Researcher: The target is a GntR family transcriptional regulator from Lactobacillaceae.

Target sequence: MQKTINSIPTEELNQLLDDFDKAFADGDWDEYLQVDIHLHRLITHVANRPVLAQFQHIIRSQVDRTRYINANSQTRMARSIVEHKEIIKWIKERNYPEAKKALEYHLQQVYQEVKLNLNNLR

Starting minibinder sequence: MSRRRRRRRIRRLLRIQLLLVAAYQVARRLALRIATGDDDEDEIREEERELRRVMRALRRAERQ

This is the structural model for those sequences.
Amino acid sequence: MQKTINSIPTEELNQLLDDFDKAFADGDWDEYLQVDIHLHRLITHVANRPVLAQFQHIIRSQVDRTRYINANSQTRMARSIVEHKEIIKWIKERNYPEAKKALEYHLQQVYQEVKLNLNNLR
Amino acid sequence: MSRRRRRRRIRRLLRIQLLLVAAYQVARRLALRIATGDDDEDEIREEERELRRVMRALRRAERQ
């Protein structure tokens, strides 16, 4: 594999950090999700696996379907922005073990929150 | 739309969101593994199989 995550310029990672801050300050969940999708796209592009490209198309088509149930997620953004910034920080520092840990933690938090929302709907 | 039908639609959307988050978990782990030079092919193949399984579940759920 010729490309690695090191091929992502630091300036682009810094732009993602600024974009997360702006979306959070705006209180705009749709804007926030687009920044998160952008982060995912950068990493999946580097990995360059067909199944990841297929998944990227699925994400884009599903965002609108779940937007309705997440419209008032300021609390979720407040948690997520800390987690997202930690992932990006470790990638910038080339500390991939810590980046993987930060990602795992973030995904576990998101999964538990969605599961709780589903249970509360019963 | 009645309250009962609206509640059922929201529950379906939450299940789709849960599957999407699960797929996102696998996809991001796989992508970061590969992008950081971790070449454990057995684990990569297993994660790709899992992602395909969750994507199939998402497509099935979409066909409500």

Modeller: Every structure here is a computed model of binder and target, and every binding outcome is a prediction from those models, not a measurement.

Researcher: What does the binder mutation Thr36→Asp do?

Modeller: Predicted affinity rises, and this becomes the running best. At the end of the binder's first helix, threonine touched target Tyr96; aspartate keeps that contact and adds Pro97. Binder Leu32 and Ala35 also meet Tyr96 now, so this end may seat better, although some contacts earlier in the helix are lost.

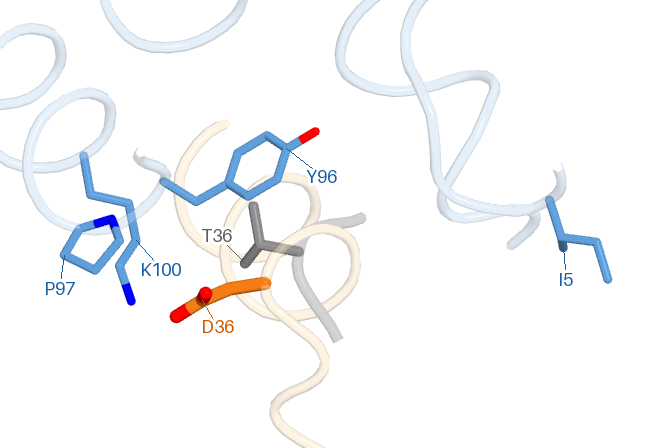
Thr36→Asp, with the old side chain gray, the new one orange, and target Ile5, Tyr96, Pro97 and Lys100 blue. Throughout, dashed lines are the polar contacts of just the one model drawn; only those that persist from model to model count as bonds in the text.

Researcher: With that carried forward, what about Arg15→Glu/Gln17→His?

Modeller: The pair is predicted to bind more weakly. Both first-helix positions keep their target partners, Leu118 and Val114 respectively, and histidine adds Thr66. Further along, binder Arg29 loses its salt bridge to target Glu104. That may contribute, but neither mutation can be singled out.

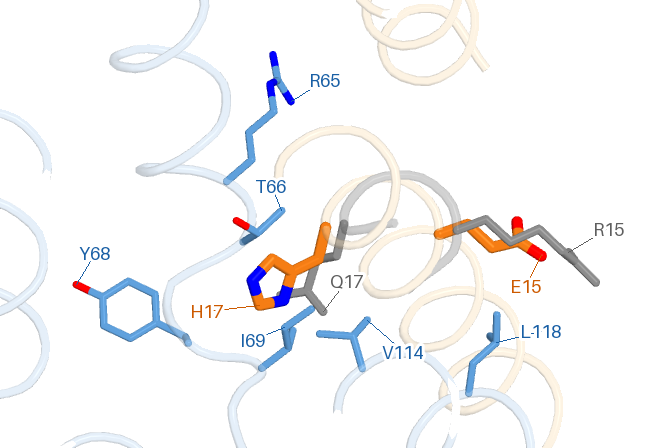
Arg15→Glu/Gln17→His near target Thr66, Val114 and Leu118.

Researcher: And Ala23→Trp/Glu41→Trp?

Modeller: The predicted effect is negative. In the first helix, position 23 trades target Phe55 for Ile59; in the second, Trp41 rests against target Arg49, which glutamate only grazed. Binder Leu20 and Tyr24 also leave Phe55, suggesting that the added bulk disturbs the fit around that ring.

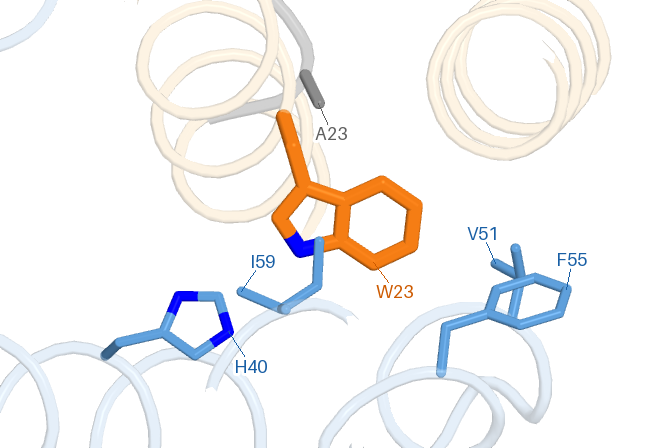
Ala23→Trp beside target Phe55 and Ile59.

Researcher: How does Leu14→Arg/Leu20→Phe fare?

Modeller: Predicted affinity falls sharply. Binder Leu14 lay against target Asn117 and Leu118, and Leu20 against Phe55. The variant cannot be placed reliably, so its contacts are unknown. Putting a charge beside Leu118 could be costly, but this round cannot separate that from the larger side chain at 20.

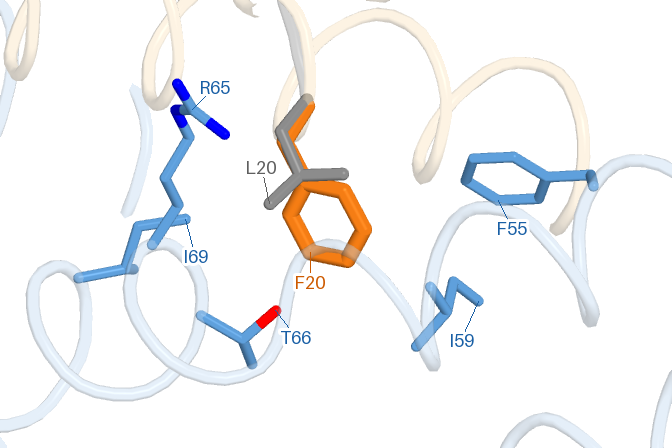
Leu20→Phe laid onto the earlier design's pose, near target Phe55 and Ile59.

Researcher: What happens with Leu14→Lys/Glu62→Arg?

Modeller: It is predicted to bind far more weakly, with no dependable arrangement of the complex. The mutations remove the leucine beside target Leu118 and the second-helix glutamate that hydrogen-bonded to target Gln62. A positive charge at binder position 14 is again a suspect, though again it comes with another change.

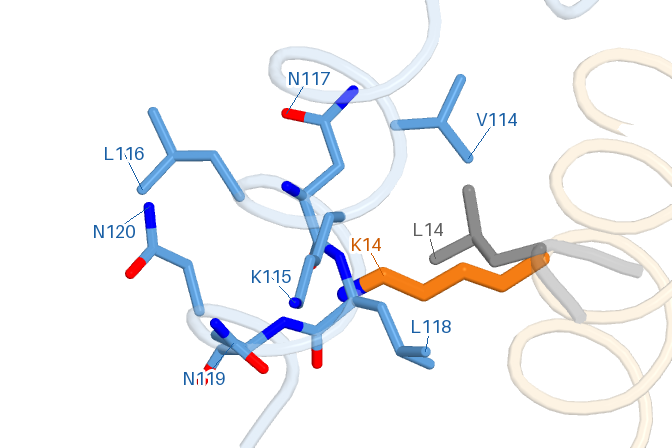
Leu14→Lys overlaid on the earlier pose, beside target Asn117 and Leu118.

Researcher: What about Leu18→Ala?

Modeller: The predicted effect is strongly negative. This first-helix leucine fitted against target Tyr111, Val114 and Lys115. The variant's placement is uncertain, but alanine's methyl group is probably too short to cover that patch. As a lone mutation, it points to Leu18 as an anchor.

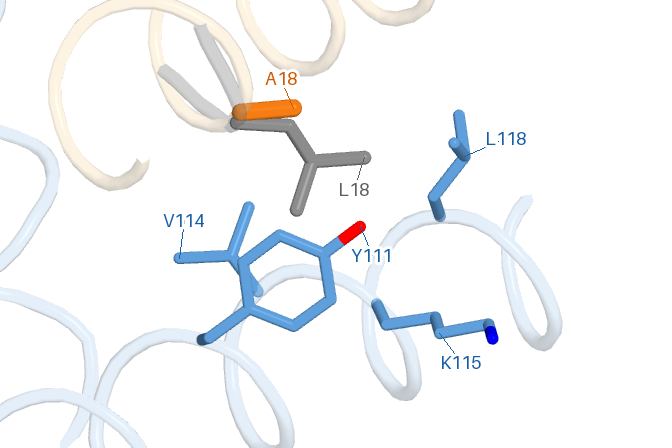
Leu18→Ala superimposed on the earlier pose, with target Tyr111, Val114 and Lys115.

Researcher: And Arg15→Lys/Gln17→Asp?

Modeller: Predicted affinity falls a long way. Lysine preserves the contact with target Leu118, while position 17 shifts from target Val114 to Ile69. Binder Leu20 also loses target Phe55. A carboxylate is costly to strip of water beside a hydrophobic side chain, which could explain the result, though the aspartate is not tested alone.

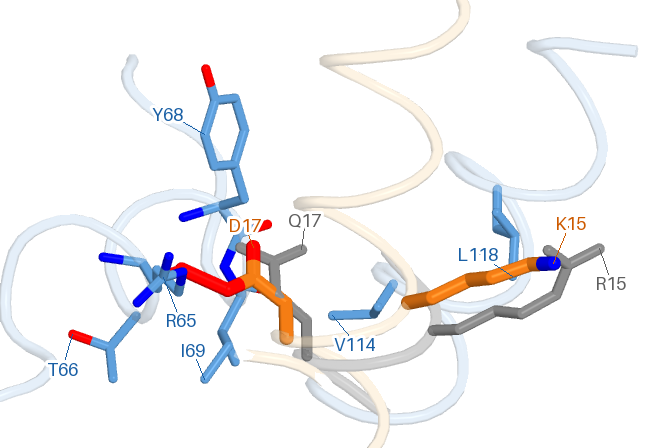
Arg15→Lys/Gln17→Asp near target Ile69, Val114 and Leu118.

Researcher: What does Leu32→Tyr do?

Modeller: The design is predicted to bind much more weakly. Late in the first helix, leucine nestled among target Ile43, Ile91, Tyr96, Ala99, Lys100 and Leu103. Tyrosine reaches Ile5 but gives up Ile91, Tyr96 and Ala99, and binder Arg28 and Arg29 lose their salt bridges. This largely hydrophobic pocket seems to suit a branched side chain better than a long, rigid ring.

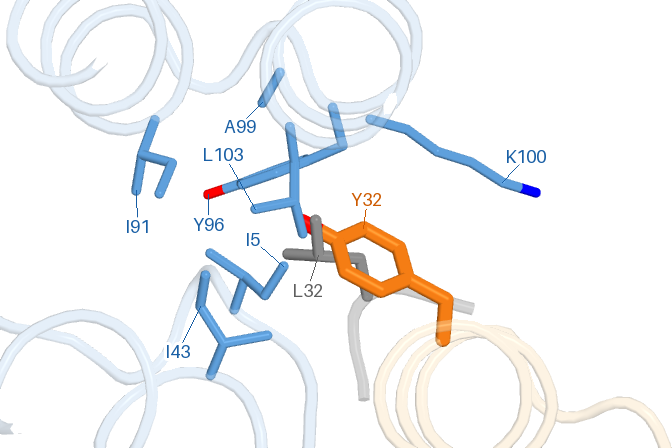
Leu32→Tyr among target Ile43, Ile91, Tyr96, Ala99 and Leu103.

Researcher: How about Leu20→Tyr/Arg28→Phe?

Modeller: Predicted affinity is about the same, so the running best stays. Tyr20 leaves target Phe55 for Ile58 and Gln62, with a hydrogen bond to Ser61. Binder position 28 loses its salt bridge to target Asp36 and hydrogen bond to His40, but keeps touching His40 and Leu103 and adds Ile43 and Thr44. The gains and losses may cancel.

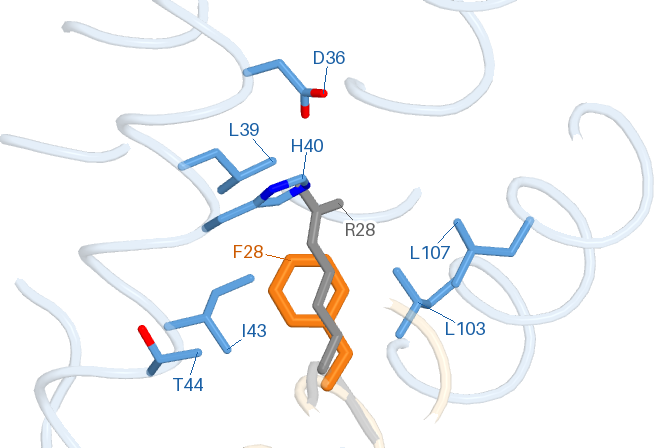
Arg28→Phe with target Asp36, His40, Ile43, Thr44 and Leu103.

Researcher: What comes of Ile10→Tyr/Leu20→Gln?

Modeller: There is a large fall in predicted affinity. Binder position 10 still touches target Leu121, while position 20 exchanges target Phe55 for a hydrogen bond to Gln62. Binder Arg29 loses its salt bridge, and Arg33 approaches the similarly charged target Lys100. Lost hydrophobic contact and poorer charge pairing may both contribute.

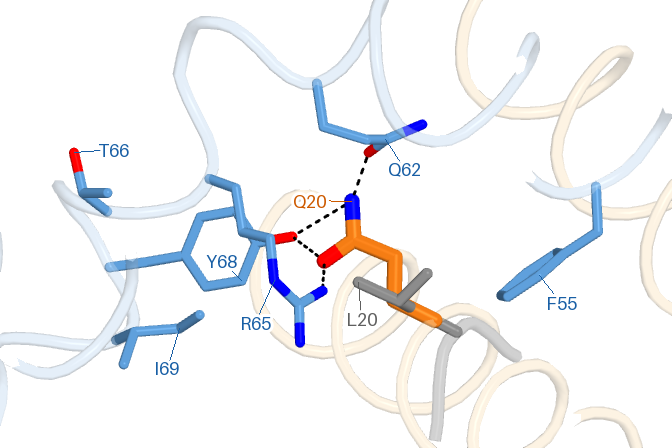
Leu20→Gln near target Phe55 and Gln62.

Researcher: And Glu48→Phe?

Modeller: It is predicted to bind far more weakly. This second-helix glutamate formed a salt bridge with target Arg49, in a loop, and touched Val51. No trustworthy placement emerges for the variant, but phenylalanine cannot pair with a charge as glutamate does, so that bridge probably matters.

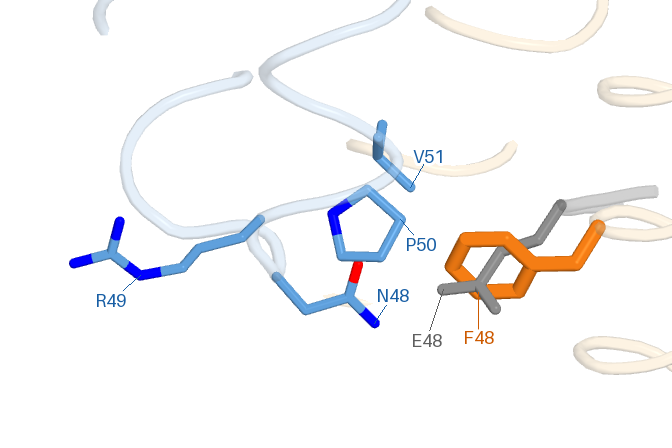
Glu48→Phe beside target Arg49 and Val51.

Researcher: What about Met55→Gln?

Modeller: Predicted affinity falls. From the second helix, methionine lay across target Val51, Gln54, Phe55 and Ile58. Glutamine keeps Phe55 and Ile58 and hydrogen-bonds to the Val51 backbone, but binder Leu20 and Tyr24 lose Phe55. A polar amide appears to suit this hydrophobic cluster less well, despite its similar length.

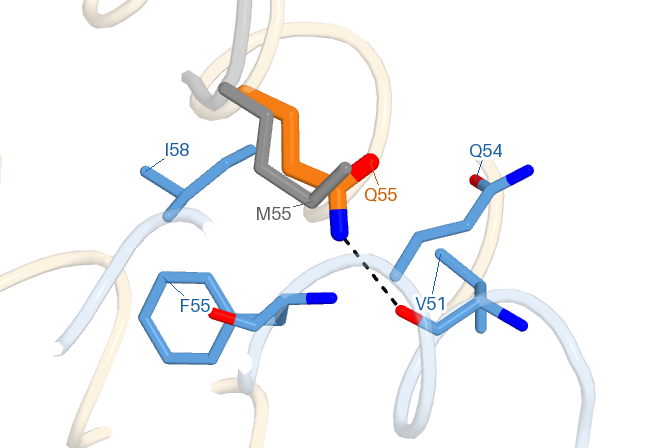
Met55→Gln with target Val51, Gln54, Phe55 and Ile58.

Researcher: How does Leu14→Phe/Tyr24→Lys fare?

Modeller: It is predicted to bind more tightly, and both mutations join the running best. Phe14 retains target Asn117 and Leu118 and adds Ile69 and Leu121. In the middle of the same helix, Lys24 gives up target His40 and Leu107, keeps Phe55 and Ile59, and forms a salt bridge with target Asp36. Broader hydrophobic coverage, the new charge pair or both could be responsible.

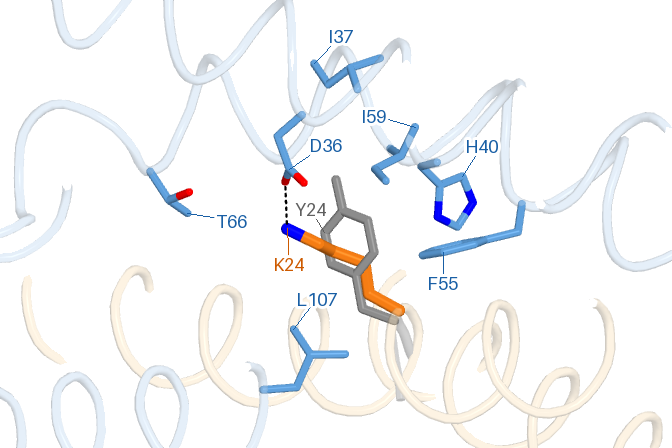
Tyr24→Lys among target Asp36, His40, Phe55 and Ile59.

Researcher: What happens with Arg15→Ile/Leu51→Pro?

Modeller: The predicted effect is strongly negative. Ile15 makes fuller contact with target Leu118 than arginine did. Binder Leu51 touched target Val51 and Phe55, whereas proline keeps only Phe55, and binder Leu20 and Lys24 lose that ring. Proline lacks the backbone hydrogen-bond donor a helix uses, so it may distort the second helix, although its effect is not isolated.

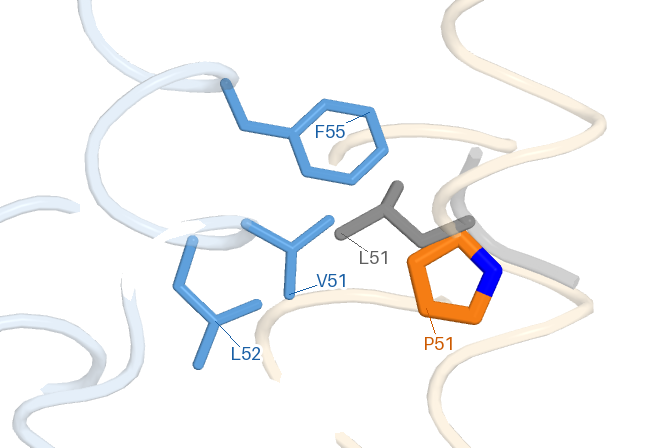
Leu51→Pro near target Val51, Leu52 and Phe55.

Researcher: And Leu13→Asp/Leu58→Ile?

Modeller: Predicted affinity rises, and both are carried forward. In the first helix, Leu13 touched target Ile69; aspartate instead makes a salt bridge with Arg65 and a hydrogen bond with Tyr68. Binder Gln17 switches its hydrogen bond from target Asn70 to Thr66. Binder position 58, in the second helix, only skims the target before and after, so the new polar contacts are the likelier, though unproven, explanation.

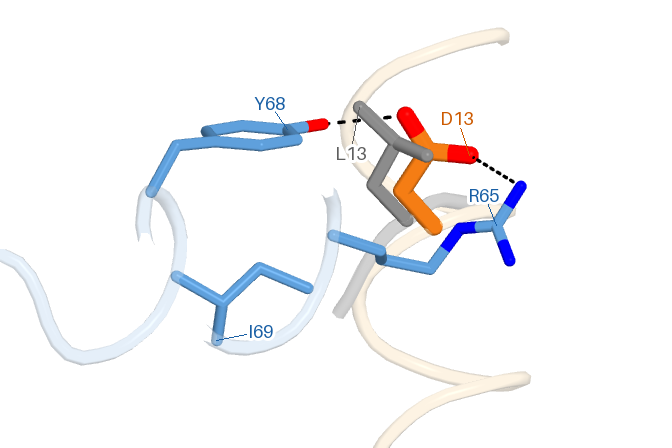
Leu13→Asp beside target Arg65, Tyr68 and Ile69.

Researcher: What does Leu32→Phe/Glu62→Ala do?

Modeller: That variant is predicted to bind more weakly. Phe32 keeps leucine's partners and adds target Ile5, but binder Arg28 loses its salt bridge to target Asp36, as it did with tyrosine at 32. Ala62 gives up glutamate's hydrogen bond to target Gln62 and salt bridge to Arg65, and bonds to Arg65 through its backbone. From this round alone, either mutation could be the cause.

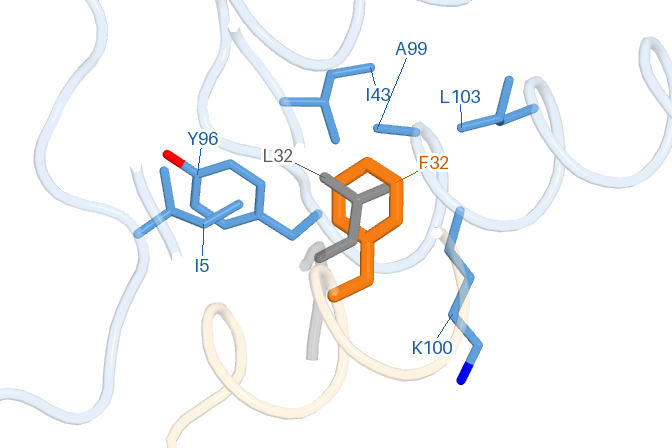
Leu32→Phe among target Ile5, Ile43, Tyr96 and Leu103.

Researcher: And Glu62→Ala by itself?

Modeller: Predicted affinity is essentially unchanged, and the running best keeps glutamate. Alanine scarcely reaches target Gln62 and Arg65, while binder Arg29 gains a salt bridge to target Glu104. The glutamate's bonds thus seem dispensable, which implicates Phe32 in the previous round.

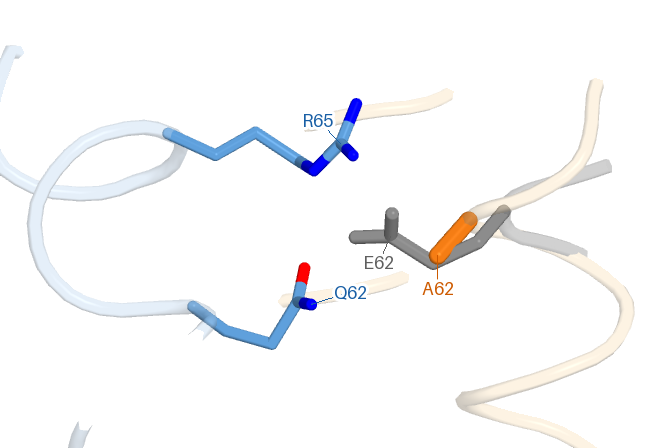
Glu62→Ala near target Gln62 and Arg65.

Researcher: How about Arg28→Met/Ala35→Leu?

Modeller: The predicted effect is neutral, so neither is kept. Methionine loses arginine's polar bonds to target Asp36 and His40 but lies against His40, Ile43 and Leu103. Leu35 adds target Val46 to alanine's contact with Tyr96, while binder Asp13 loses target Tyr68. As with phenylalanine at 28, hydrophobic contact may make up for lost polar bonds.

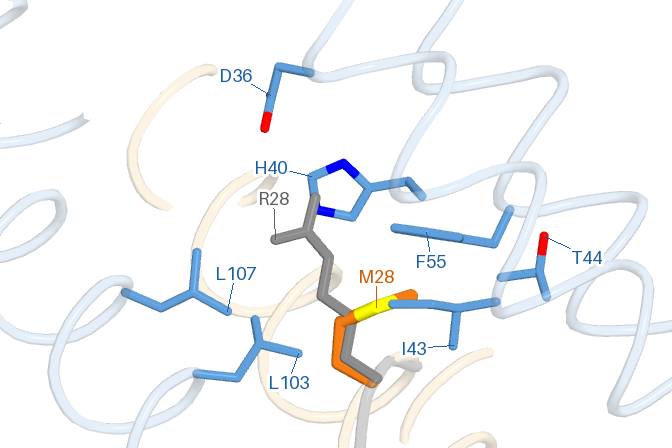
Arg28→Met with target Asp36, His40, Ile43 and Leu103.

Researcher: What comes of Leu18→Ala/Arg28→Lys?

Modeller: Predicted affinity falls steeply. Ala18 loses target Tyr111 and Lys115 and only brushes Val114. Lys28 retains the salt bridge to target Asp36, though not the hydrogen bond to His40. Since Leu18→Ala alone had a large predicted cost, it probably accounts for much of this one.

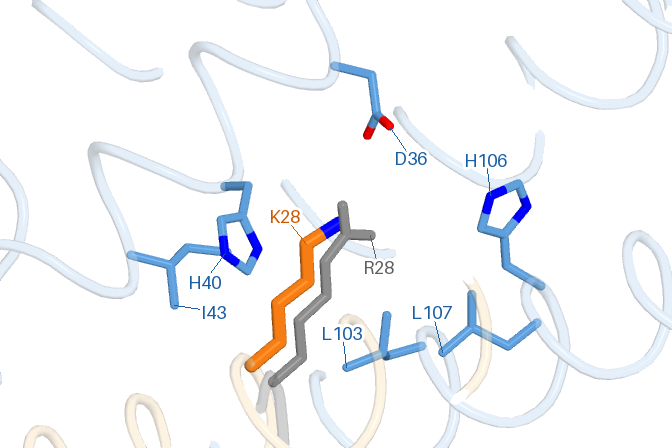
Arg28→Lys beside target Asp36, His40 and Leu103.

Researcher: Which design is best overall?

Modeller: The one carrying Leu13→Asp/Leu14→Phe/Tyr24→Lys/Thr36→Asp/Leu58→Ile. It is predicted to bind far more tightly than the starting design, and its interface is modelled with confidence.

Final sequence: MSRRRRRRRIRRDFRIQLLLVAAKQVARRLALRIADGDDDEDEIREEERELRRVMRAIRRAERQ

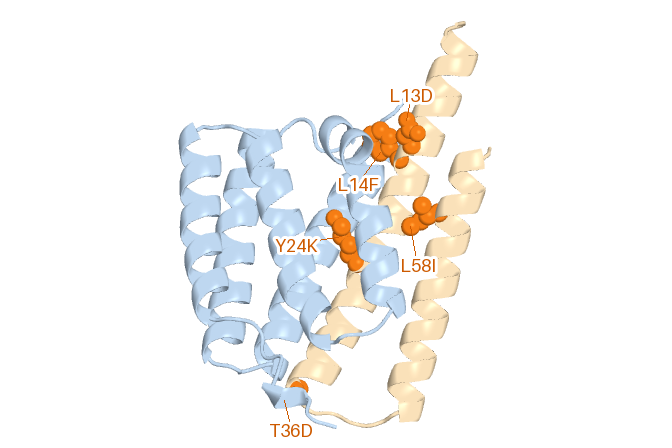
The whole final complex, with the target pale blue, the binder pale orange and the side chains that differ from the start as orange spheres.

Researcher: So what does this target want from a binder?

Modeller: The predictions favor a long helix with well-fitted hydrophobic side chains: Leu18 against target Tyr111 and Val114, Leu32 in the pocket around target Ile43 and Leu103, and a large nonpolar residue such as Phe14 beside target Leu118. Binder Leu20, with Leu51 and Met55 from the second helix, gathers around target Phe55.

They also favor acidic residues at particular sites: Glu48 facing target Arg49, Asp36 beside target Tyr96, and probably Asp13 facing target Arg65. Salt bridges are not equally valuable, however. Binder Glu62 can be replaced at little predicted cost, as can Arg28 by a hydrophobic residue in the pairs tried. Binder Lys24 lacks its bridge in the final model, where it lies against target Phe55, Ile59 and Leu107.

On the binder, the predictions argue against shortening Leu18, aromatic rings at 32, phenylalanine at 48 and glutamine at 55. Less certainly, because these came in pairs, they discourage positive charge at 14, aspartate or histidine at 17, glutamine at 20, tryptophan at 23 and proline within the second helix.